The starting design was an antibody Fv, with a heavy chain (HC) and a light chain (LC), set against a bacterial cold shock domain-containing protein. All structures and binding outcomes here were computed, and none was tested by experiment.

Target sequence: MAELKDGKIKWFDEKKGYGFIIDENDDLIFLHFSAVPTGEIKNLKSGTPVKFNSELDGEVLRAKDVTFN

Starting design: VH: QVQLVQSGAEVKKPGSSVKVSCKASGGTSDYYIIGWVRQAPGQGLEWVGSVINSDGTANYARKFQGRVTITADKSSNIAYMELTSLRFEDTAVYYCARYFHYYDEEDGTTYVFGMLVWGQGTTVTVSS VL: QSALTQPPSASGSPGQSVTISCTGTYNDDDDIDSISWYQQHAGKVPKLMIFEAKVRFSGVPDRFSGSKSGNTASLTVSGLQAEDEADYYCSSYDDSTKKWVFGGGTKLTVL

Structure prediction before any mutation:
Amino acid sequence: MAELKDGKIKWFDEKKGYGFIIDENDDLIFLHFSAVPTGEIKNLKSGTPVKFNSELDGEVLRAKDVTFN
Amino acid sequence: QVQLVQSGAEVKKPGSSVKVSCKASGGTSDYYIIGWVRQAPGQGLEWVGSVINSDGTANYARKFQGRVTITADKSSNIAYMELTSLRFEDTAVYYCARYFHYYDEEDGTTYVFGMLVWGQGTTVTVSS
Amino acid sequence: QSALTQPPSASGSPGQSVTISCTGTYNDDDDIDSISWYQQHAGKVPKLMIFEAKVRFSGVPDRFSGSKSGNTASLTVSGLQAEDEADYYCSSYDDSTKKWVFGGGTKLTVL
């Protein structure tokens, strides 16, 4: 398994079902609720540390396999 | 990494048409949206319309419906904006911009956040 | 489909804070859901600064912040610097119609 990246929840909107992670390089990573286990969605508060994989989708990095401490 | 390069400046007479091109390069997505925004001298930004490159779906600002056609050639990654029945008021710099967006392939939802990558602009001058 | 109203100008001295408003005035039920803010220096292309009313795009300095209350979005520039002198535009995206509208722009002068 490739090493996960470190980041923090920048912002997440539970009603809209998306938000962003900010990584250590100040890059924004799009976060859709489907990348988060259903039981963990309430843990998506601003500033929460996360580990994640990402992939480039055009101009936007998107999060995959988000985990919490 | 994504770049947009637009066609060169145009000088047109009232009543004629102009077609501006916008070539996208450096992206990896099969799905993206090109918007068109104009700016008359000393004026603000005005959205003209957009096109989805993959299927050619276009949307237009009400002000331009009937005079504008926005298209995309997905094989070449070139979008076009054609404006007809030109008036002196159409004198402006015309920008193309690639949306900051996310396309969810599973359910077809597109999340749109802004206009991130801008072309250099194409000056269109309408004069007699 | 709402119009967005911005003040035509704003000014401040270096180090001060300036707030630029963006108010939807077309009807009371139009909400400013997806407000983005753009900076445009003279002769340059617009640059995306803020999206979703309050989220800074990568590389945008912390002194730029966005907020929203009701039908009004605001851009605040704190610690004003000479290079902040530019035109600032808000824009709203209506996902149901797939259309944008821009505010009229605010010329920010650093005194």
């Amino acid at each position: 398994m490739a090493e996960l990246k470190d980041g923090k929840i920048k912002w997440f909107d539970e009603k809209k079902g998306y938000g962003f992670i900010i990584d250590e390089n100040d890059d924004l990573i799009f976060l859709h609720f489907s990348a988060v286990p259903t039981g963990e969605i309430k843990n998506l508060k601003s500033g929460t540390p996360v580990k994640f994989n990402s992939e480039l989708d055009g101009e936007v990095l998107r999060a995959k396999d988000v985990t919490f401490n | 990494q994504v770049q947009l390069v637009q066609s060169g400046a145009e000088v047109k007479k009232p009543g004629s048409s102009v077609k501006v091109s916008c070539k996208a390069s450096g992206g990896t997505s099969d799905y993206y949206i090109i918007g068109w925004v104009r700016q008359a001298p000393g004026q603000g930004l005005e959205w003209v319309g957009s096109v989805i490159n993959s299927d050619g779906t276009a949307n237009y600002a009400r002000k331009f419906q009937g005079r504008v056609t926005i298209t995309a050639d997905k094989s070449s990654n070139i979008a076009y904006m054609e404006l007809t029945s030109l008036r002196f008021e159409d004198t402006a710099v015309y920008y193309c911009a690639r949306y900051f967006h996310y396309y969810d392939e599973e359910d077809g939802t597109t999340y749109v956040f802004g206009m991130l990558v801008w072309g250099q602009g194409t000056t269109v001058t309408v004069s007699s | 489909q709402s119009a967005l109203t911005q003040p035509p100008s704003a000014s401040g001295s270096p180090g001060q804070s300036v707030t630029i408003s963006c108010t939807g005035t077309y009807n009371d039920d139009d909400d400013i859901d997806s407000i983005s803010w753009y900076q445009q220096h003279a002769g340059k292309v617009p640059k995306l600064m803020i999206f979703e009313a309050k989220v800074r795009f990568s590389g945008v300095p912390d002194r730029f912040s966005g907020s929203k209350s009701g039908n009004t979005a605001s851009l605040t520039v704190s610690g004003l610097q000479a290079e902040d002198e530019a035109d600032y535009y808000c824009s709203s995206y209506d996902d149901s119609t797939k259309k944008w509208v821009f505010g009229g722009g605010t010329k920010l002068t650093v005194l």

Numbering runs sequentially along each chain, and residues without an HC or LC label belong to the target. The Fv lay across the target's β-strands. In CDR-H3, HC Phe100, Tyr102, Tyr111 and Phe113 together covered target Tyr18, Phe20, Phe30, His32 and Val60, while CDR-L2 met target Lys10, Trp11, Lys16 and Leu28. This design was the first reference.

## HC 111 and LC 57

Scoring glutamine in place of HC Tyr111, with aspartate in place of LC Phe57, suggested poorer binding. The tyrosine had packed against target Tyr18, Phe30 and His32, and the phenylalanine against Leu28. The mutant had no reliable pose, and either polar substitute could have cost hydrophobic contact.

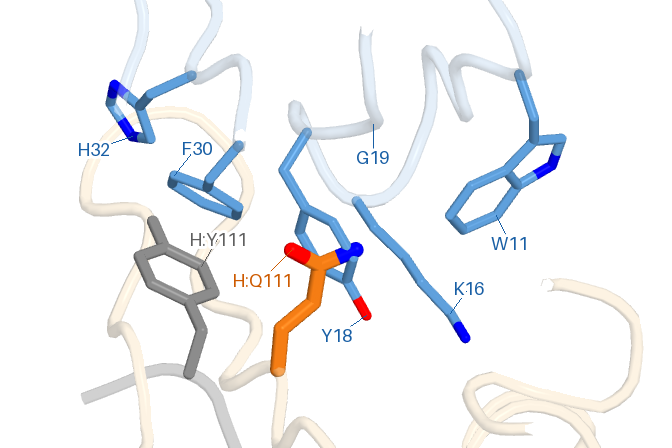
Glutamine in place of HC Tyr111, overlaid on the reference pose near target Tyr18, Phe30 and His32, with the old side chain gray, the new orange and target residues blue. Dashes in these pictures mark polar contacts in a single prediction; a bond that most other predictions lack is treated as absent in the text.

## LC 56 and 57

Per the model, serine in place of LC Arg56 and leucine in place of LC Phe57 probably left recognition intact. Serine removed a positive charge near target Lys10, but leucine only grazed Leu28, and LC Ser58 lost its hydrogen bond to that residue's backbone. Gains and losses may have cancelled.

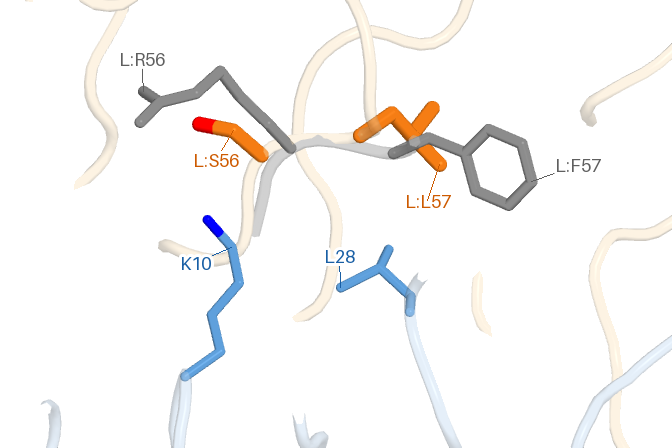
LC Ser56 and Leu57 beside target Lys10 and Leu28.

## HC 29 and 113

With alanine in place of HC Ser29 and glycine in place of HC Phe113, binding was likely to be poorer. No dependable pose emerged. The serine had been peripheral, whereas the phenylalanine had packed against target Tyr18, Phe20 and Phe30, making the missing ring the likelier cause.

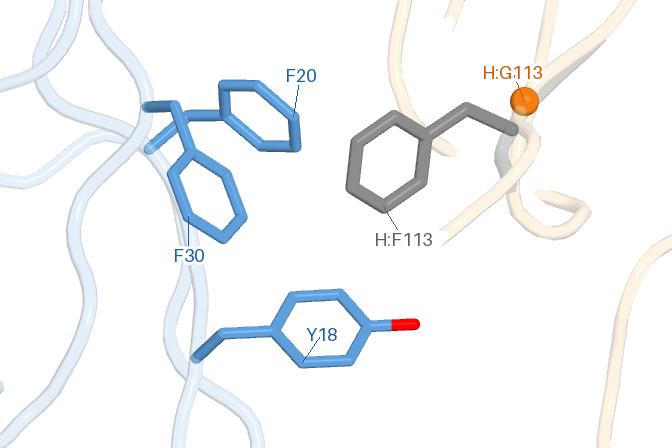
HC Gly113 with target Tyr18, Phe20 and Phe30.

## LC 57

The mutant with valine in place of LC Phe57 was predicted to engage the target less strongly than the reference, and its pose was uncertain. Since leucine had been tolerated alongside LC Ser56, a ring seemed dispensable. Short, β-branched valine perhaps fitted poorly against target Leu28.

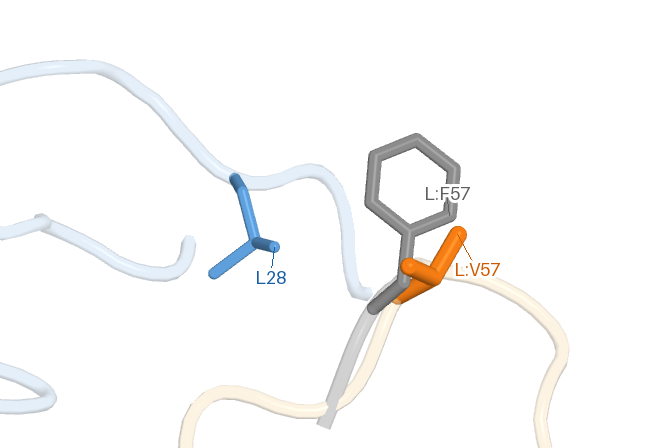
LC Val57 overlaid on the reference pose near target Leu28.

## HC 29 and LC 55

The binder received leucine in place of HC Ser29 and lysine in place of LC Val55. Its modelled grip loosened, leaving no trustworthy pose. The valine had packed against target Lys10 and Trp11, where another lysine might be repelled. Leucine might also have crowded target Asp57 and Gly58, which the serine had brushed.

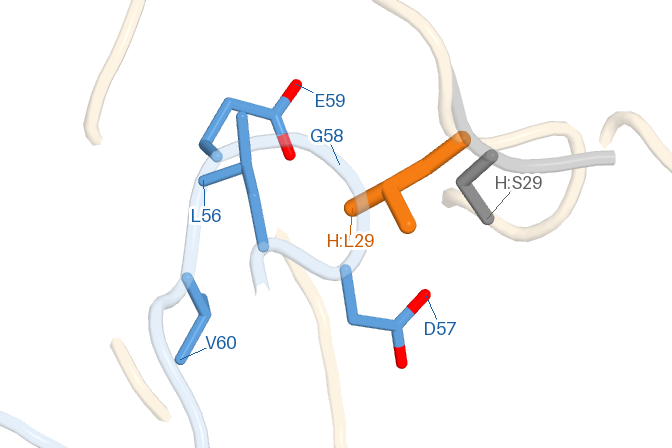
HC Leu29 overlaid on the reference pose near target Asp57, Gly58 and Glu59.

## HC 28 and 100

Once serine stood in place of HC Thr28 and methionine in place of HC Phe100, predicted binding was neither tighter nor weaker. Serine remained at the fringe, and methionine kept contact with target Val60 but lost Phe20. New packing of LC Asp33 on target Lys16 may have compensated.

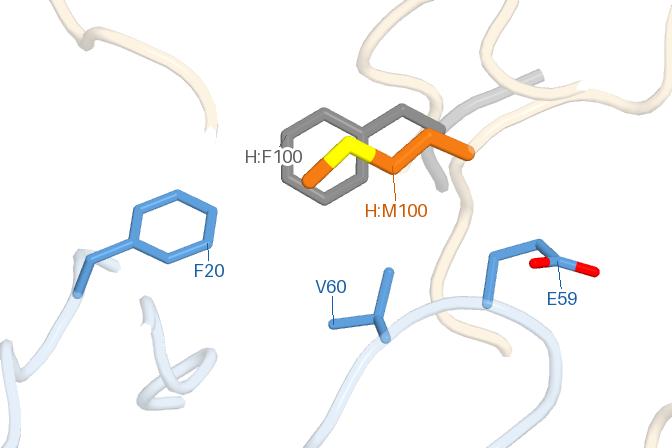
HC Met100 with target Phe20, Glu59 and Val60.

## LC 54 and 56

Scoring phenylalanine in place of LC Lys54, with glutamine in place of LC Arg56, suggested far better binding. Phenylalanine packed on target Trp11, which the lysine had scarcely reached, and glutamine exchanged a like-charge encounter with target Lys10 for a hydrogen bond. HC Tyr102 also gained contacts with target Asp57 and Val60. Both changes suited their neighbours, and neither was tested alone. This mutant became the reference.

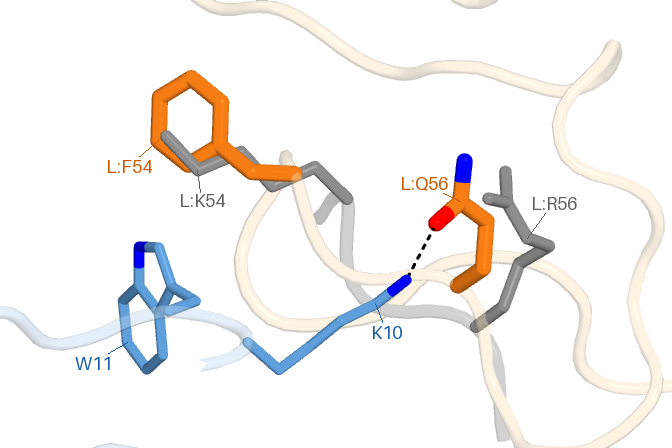
LC Phe54 and Gln56 with target Trp11 and Lys10.

## LC 51

Per the model, methionine in place of LC Phe51 probably impaired recognition severely. This framework residue had packed against target Phe20 and Leu28. No convincing pose remained, suggesting that a flexible hydrophobic chain could not stand in for the flat ring.

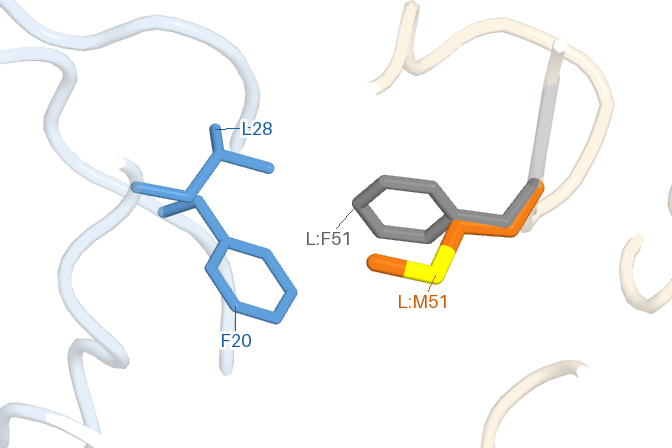
LC Met51 overlaid on the reference pose near target Phe20 and Leu28.

## HC 98

With tyrosine in place of HC Arg98, binding was likely to be much poorer. The arginine had formed a salt bridge with target Glu59, which a neutral ring could not reproduce. That loss may explain why the mutant could not be placed reliably.

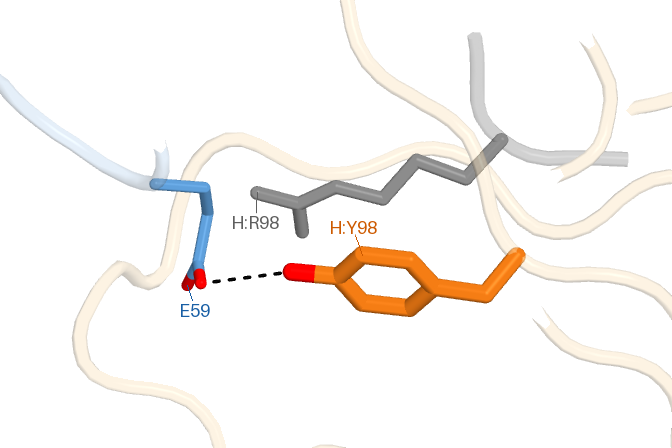
HC Tyr98 and target Glu59.

## LC 55

The mutant with isoleucine in place of LC Val55 was predicted to engage the target far less strongly than the reference, and lacked a dependable pose. Isoleucine is just one carbon larger, so the space against target Lys10 and Trp11 was perhaps already full. The earlier lysine result fitted that reading.

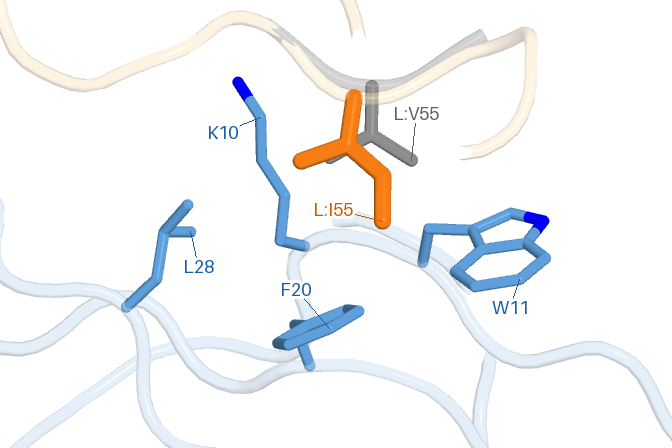
LC Ile55 with target Lys10, Trp11, Phe20 and Leu28.

## HC 104

The binder received phenylalanine in place of HC Asp104, and its modelled grip tightened. The aspartate's salt bridge to target Arg62 gave way to ring packing against His32 and Arg62, while HC Glu106 took over the bridge. The mutant thus appeared to add packing without sacrificing charge pairing, and it became the reference.

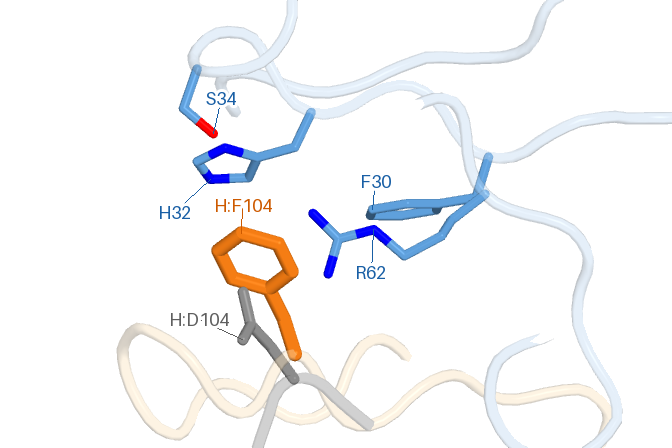
HC Phe104 with target Phe30, His32 and Arg62.

## LC 31

Once isoleucine stood in place of LC Asp31, predicted binding was essentially unchanged. Neither residue made steady contact with the target, which probably explained the indifference to charge. The reference was kept.

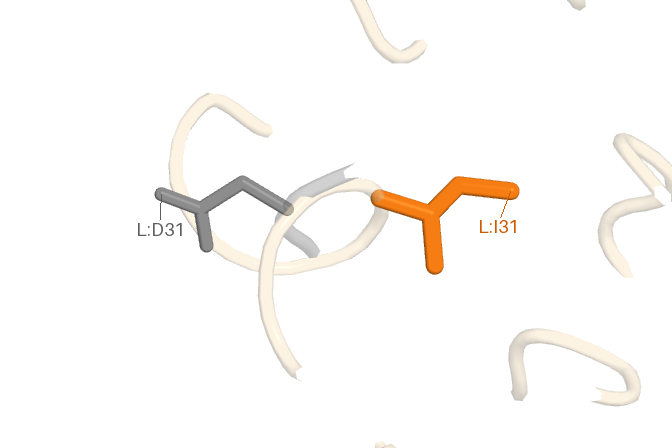
Isoleucine in place of LC Asp31, with the old binder overlaid on the new pose and no target residue in range.

## HC 99 and 101

Scoring isoleucine in place of HC Tyr99, with glutamine in place of HC His101, suggested unchanged binding. HC 99 stayed clear of the target, and HC 101 only skimmed target Val60 in either form. New contacts from HC Phe104 to target Phe30 and HC Asp107 to target His32 brought no evident benefit.

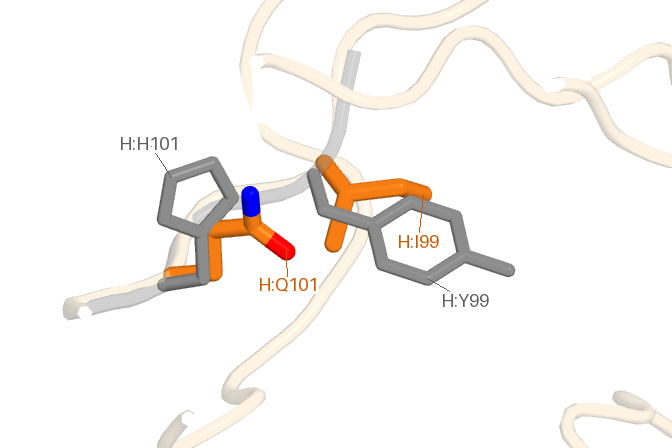
HC Ile99 and Gln101, with no target residue close enough to draw.

## LC 34 and 57

Per the model, valine in place of LC Ser34 and methionine in place of LC Phe57 probably impaired recognition greatly. Valine lost a faint contact with target Lys16, yet methionine packed on Leu28, which the phenylalanine by then only brushed. The contacts did not explain so large a decline.

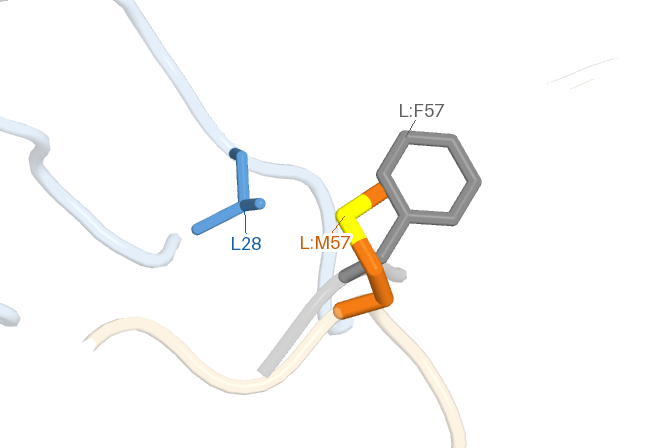
LC Met57 beside target Leu28.

## HC 113 and LC 33

With proline in place of HC Phe113 and glutamate in place of LC Asp33, binding was likely to be far poorer. No reliable pose was found. The aspartate had merely grazed target Lys16, so suspicion fell on proline, which, like glycine earlier, removed the aromatic ring from target Tyr18, Phe20 and Phe30. It may also have distorted the loop.

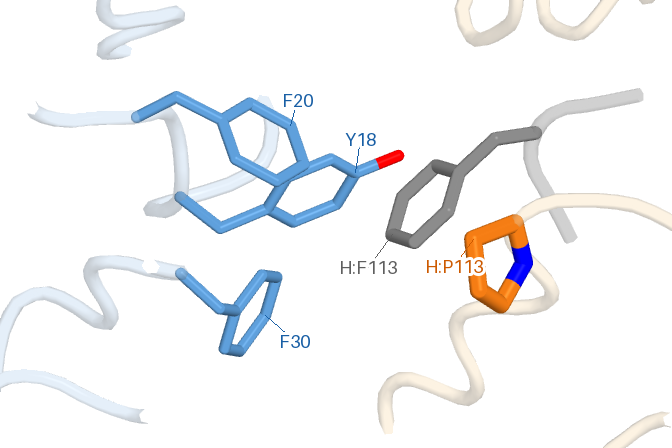
HC Pro113 with target Tyr18, Phe20 and Phe30.

## HC 99 and 100

The mutant with isoleucine in place of HC Tyr99 and tryptophan in place of HC Phe100 was predicted to engage the target more strongly than the reference. Tryptophan retained the packing on target Phe20, extended it to Glu59 and hydrogen-bonded to that residue's backbone, as its indole NH allows. The HC His101 backbone also bonded to target Glu59. Isoleucine made little contact, so tryptophan seemed the likelier contributor, although it was not tested alone. Both changes were carried forward.

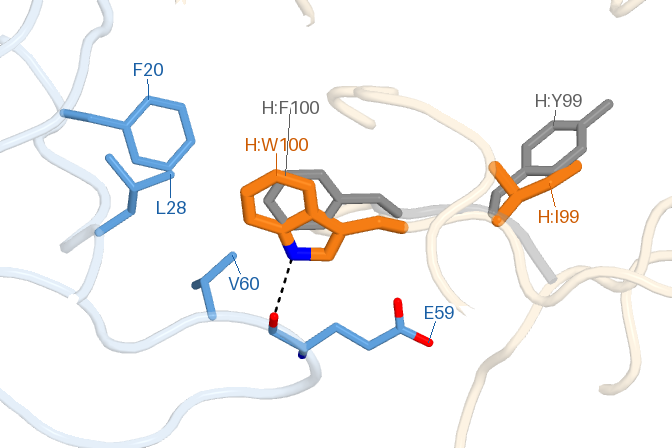
HC Ile99 and Trp100 with target Phe20, Glu59 and Val60.

## HC 102 and LC 52

The binder received tryptophan in place of HC Tyr102 and isoleucine in place of LC Glu52. Its modelled grip loosened sharply. Tryptophan packed more widely but lost the tyrosine's hydrogen bond to target Arg62, and the HC Glu106 salt bridge to that residue vanished. Isoleucine gave up a salt bridge to target Lys16 and a hydrogen bond to Tyr18. Extra packing apparently could not repay these polar losses.

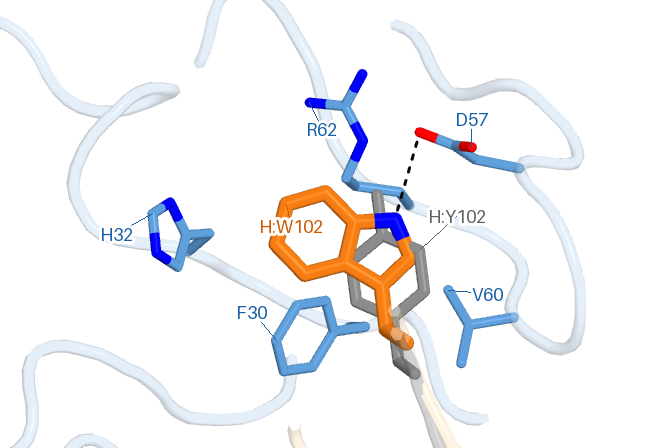
HC Trp102 with target Phe30, His32, Asp57, Val60 and Arg62.

## The resulting design

The best design carried HC Ile99, Trp100 and Phe104 with LC Phe54 and Gln56. It had a confidently modelled interface and was predicted to bind far better than the start.

Final design: VH: QVQLVQSGAEVKKPGSSVKVSCKASGGTSDYYIIGWVRQAPGQGLEWVGSVINSDGTANYARKFQGRVTITADKSSNIAYMELTSLRFEDTAVYYCARIWHYYFEEDGTTYVFGMLVWGQGTTVTVSS VL: QSALTQPPSASGSPGQSVTISCTGTYNDDDDIDSISWYQQHAGKVPKLMIFEAFVQFSGVPDRFSGSKSGNTASLTVSGLQAEDEADYYCSSYDDSTKKWVFGGGTKLTVL

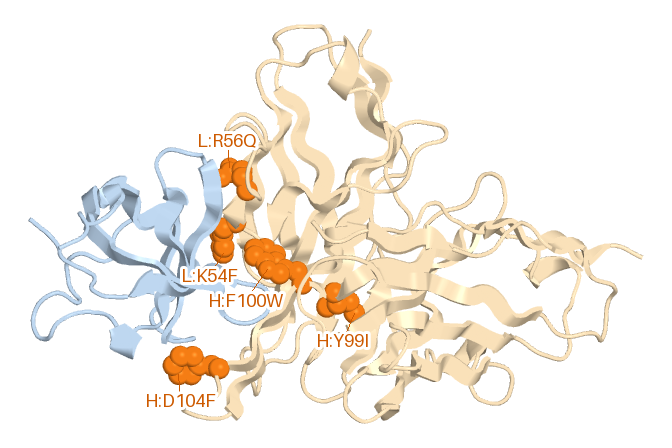
The final complex, with the target pale blue, the binder pale orange and changed side chains as orange spheres.

The predictions favored aromatic cover for the target's exposed rings: HC Tyr111 and Phe113 over Tyr18 and Phe30, LC Phe51 and HC Trp100 at Phe20, LC Phe54 at Trp11, and HC Phe104 at His32. Around these, they favored complementary polar partners: HC Arg98 for target Glu59, LC Glu52 for Lys16, neutral LC Gln56 for Lys10, and HC Tyr102 and Glu106 for Arg62. LC 55 was best left as a compact valine and LC 57 as phenylalanine. Though often inferred from paired changes, the things to avoid were stripping out central rings, placing positive charge beside target Lys10, and adding bulk at the expense of salt bridges and hydrogen bonds.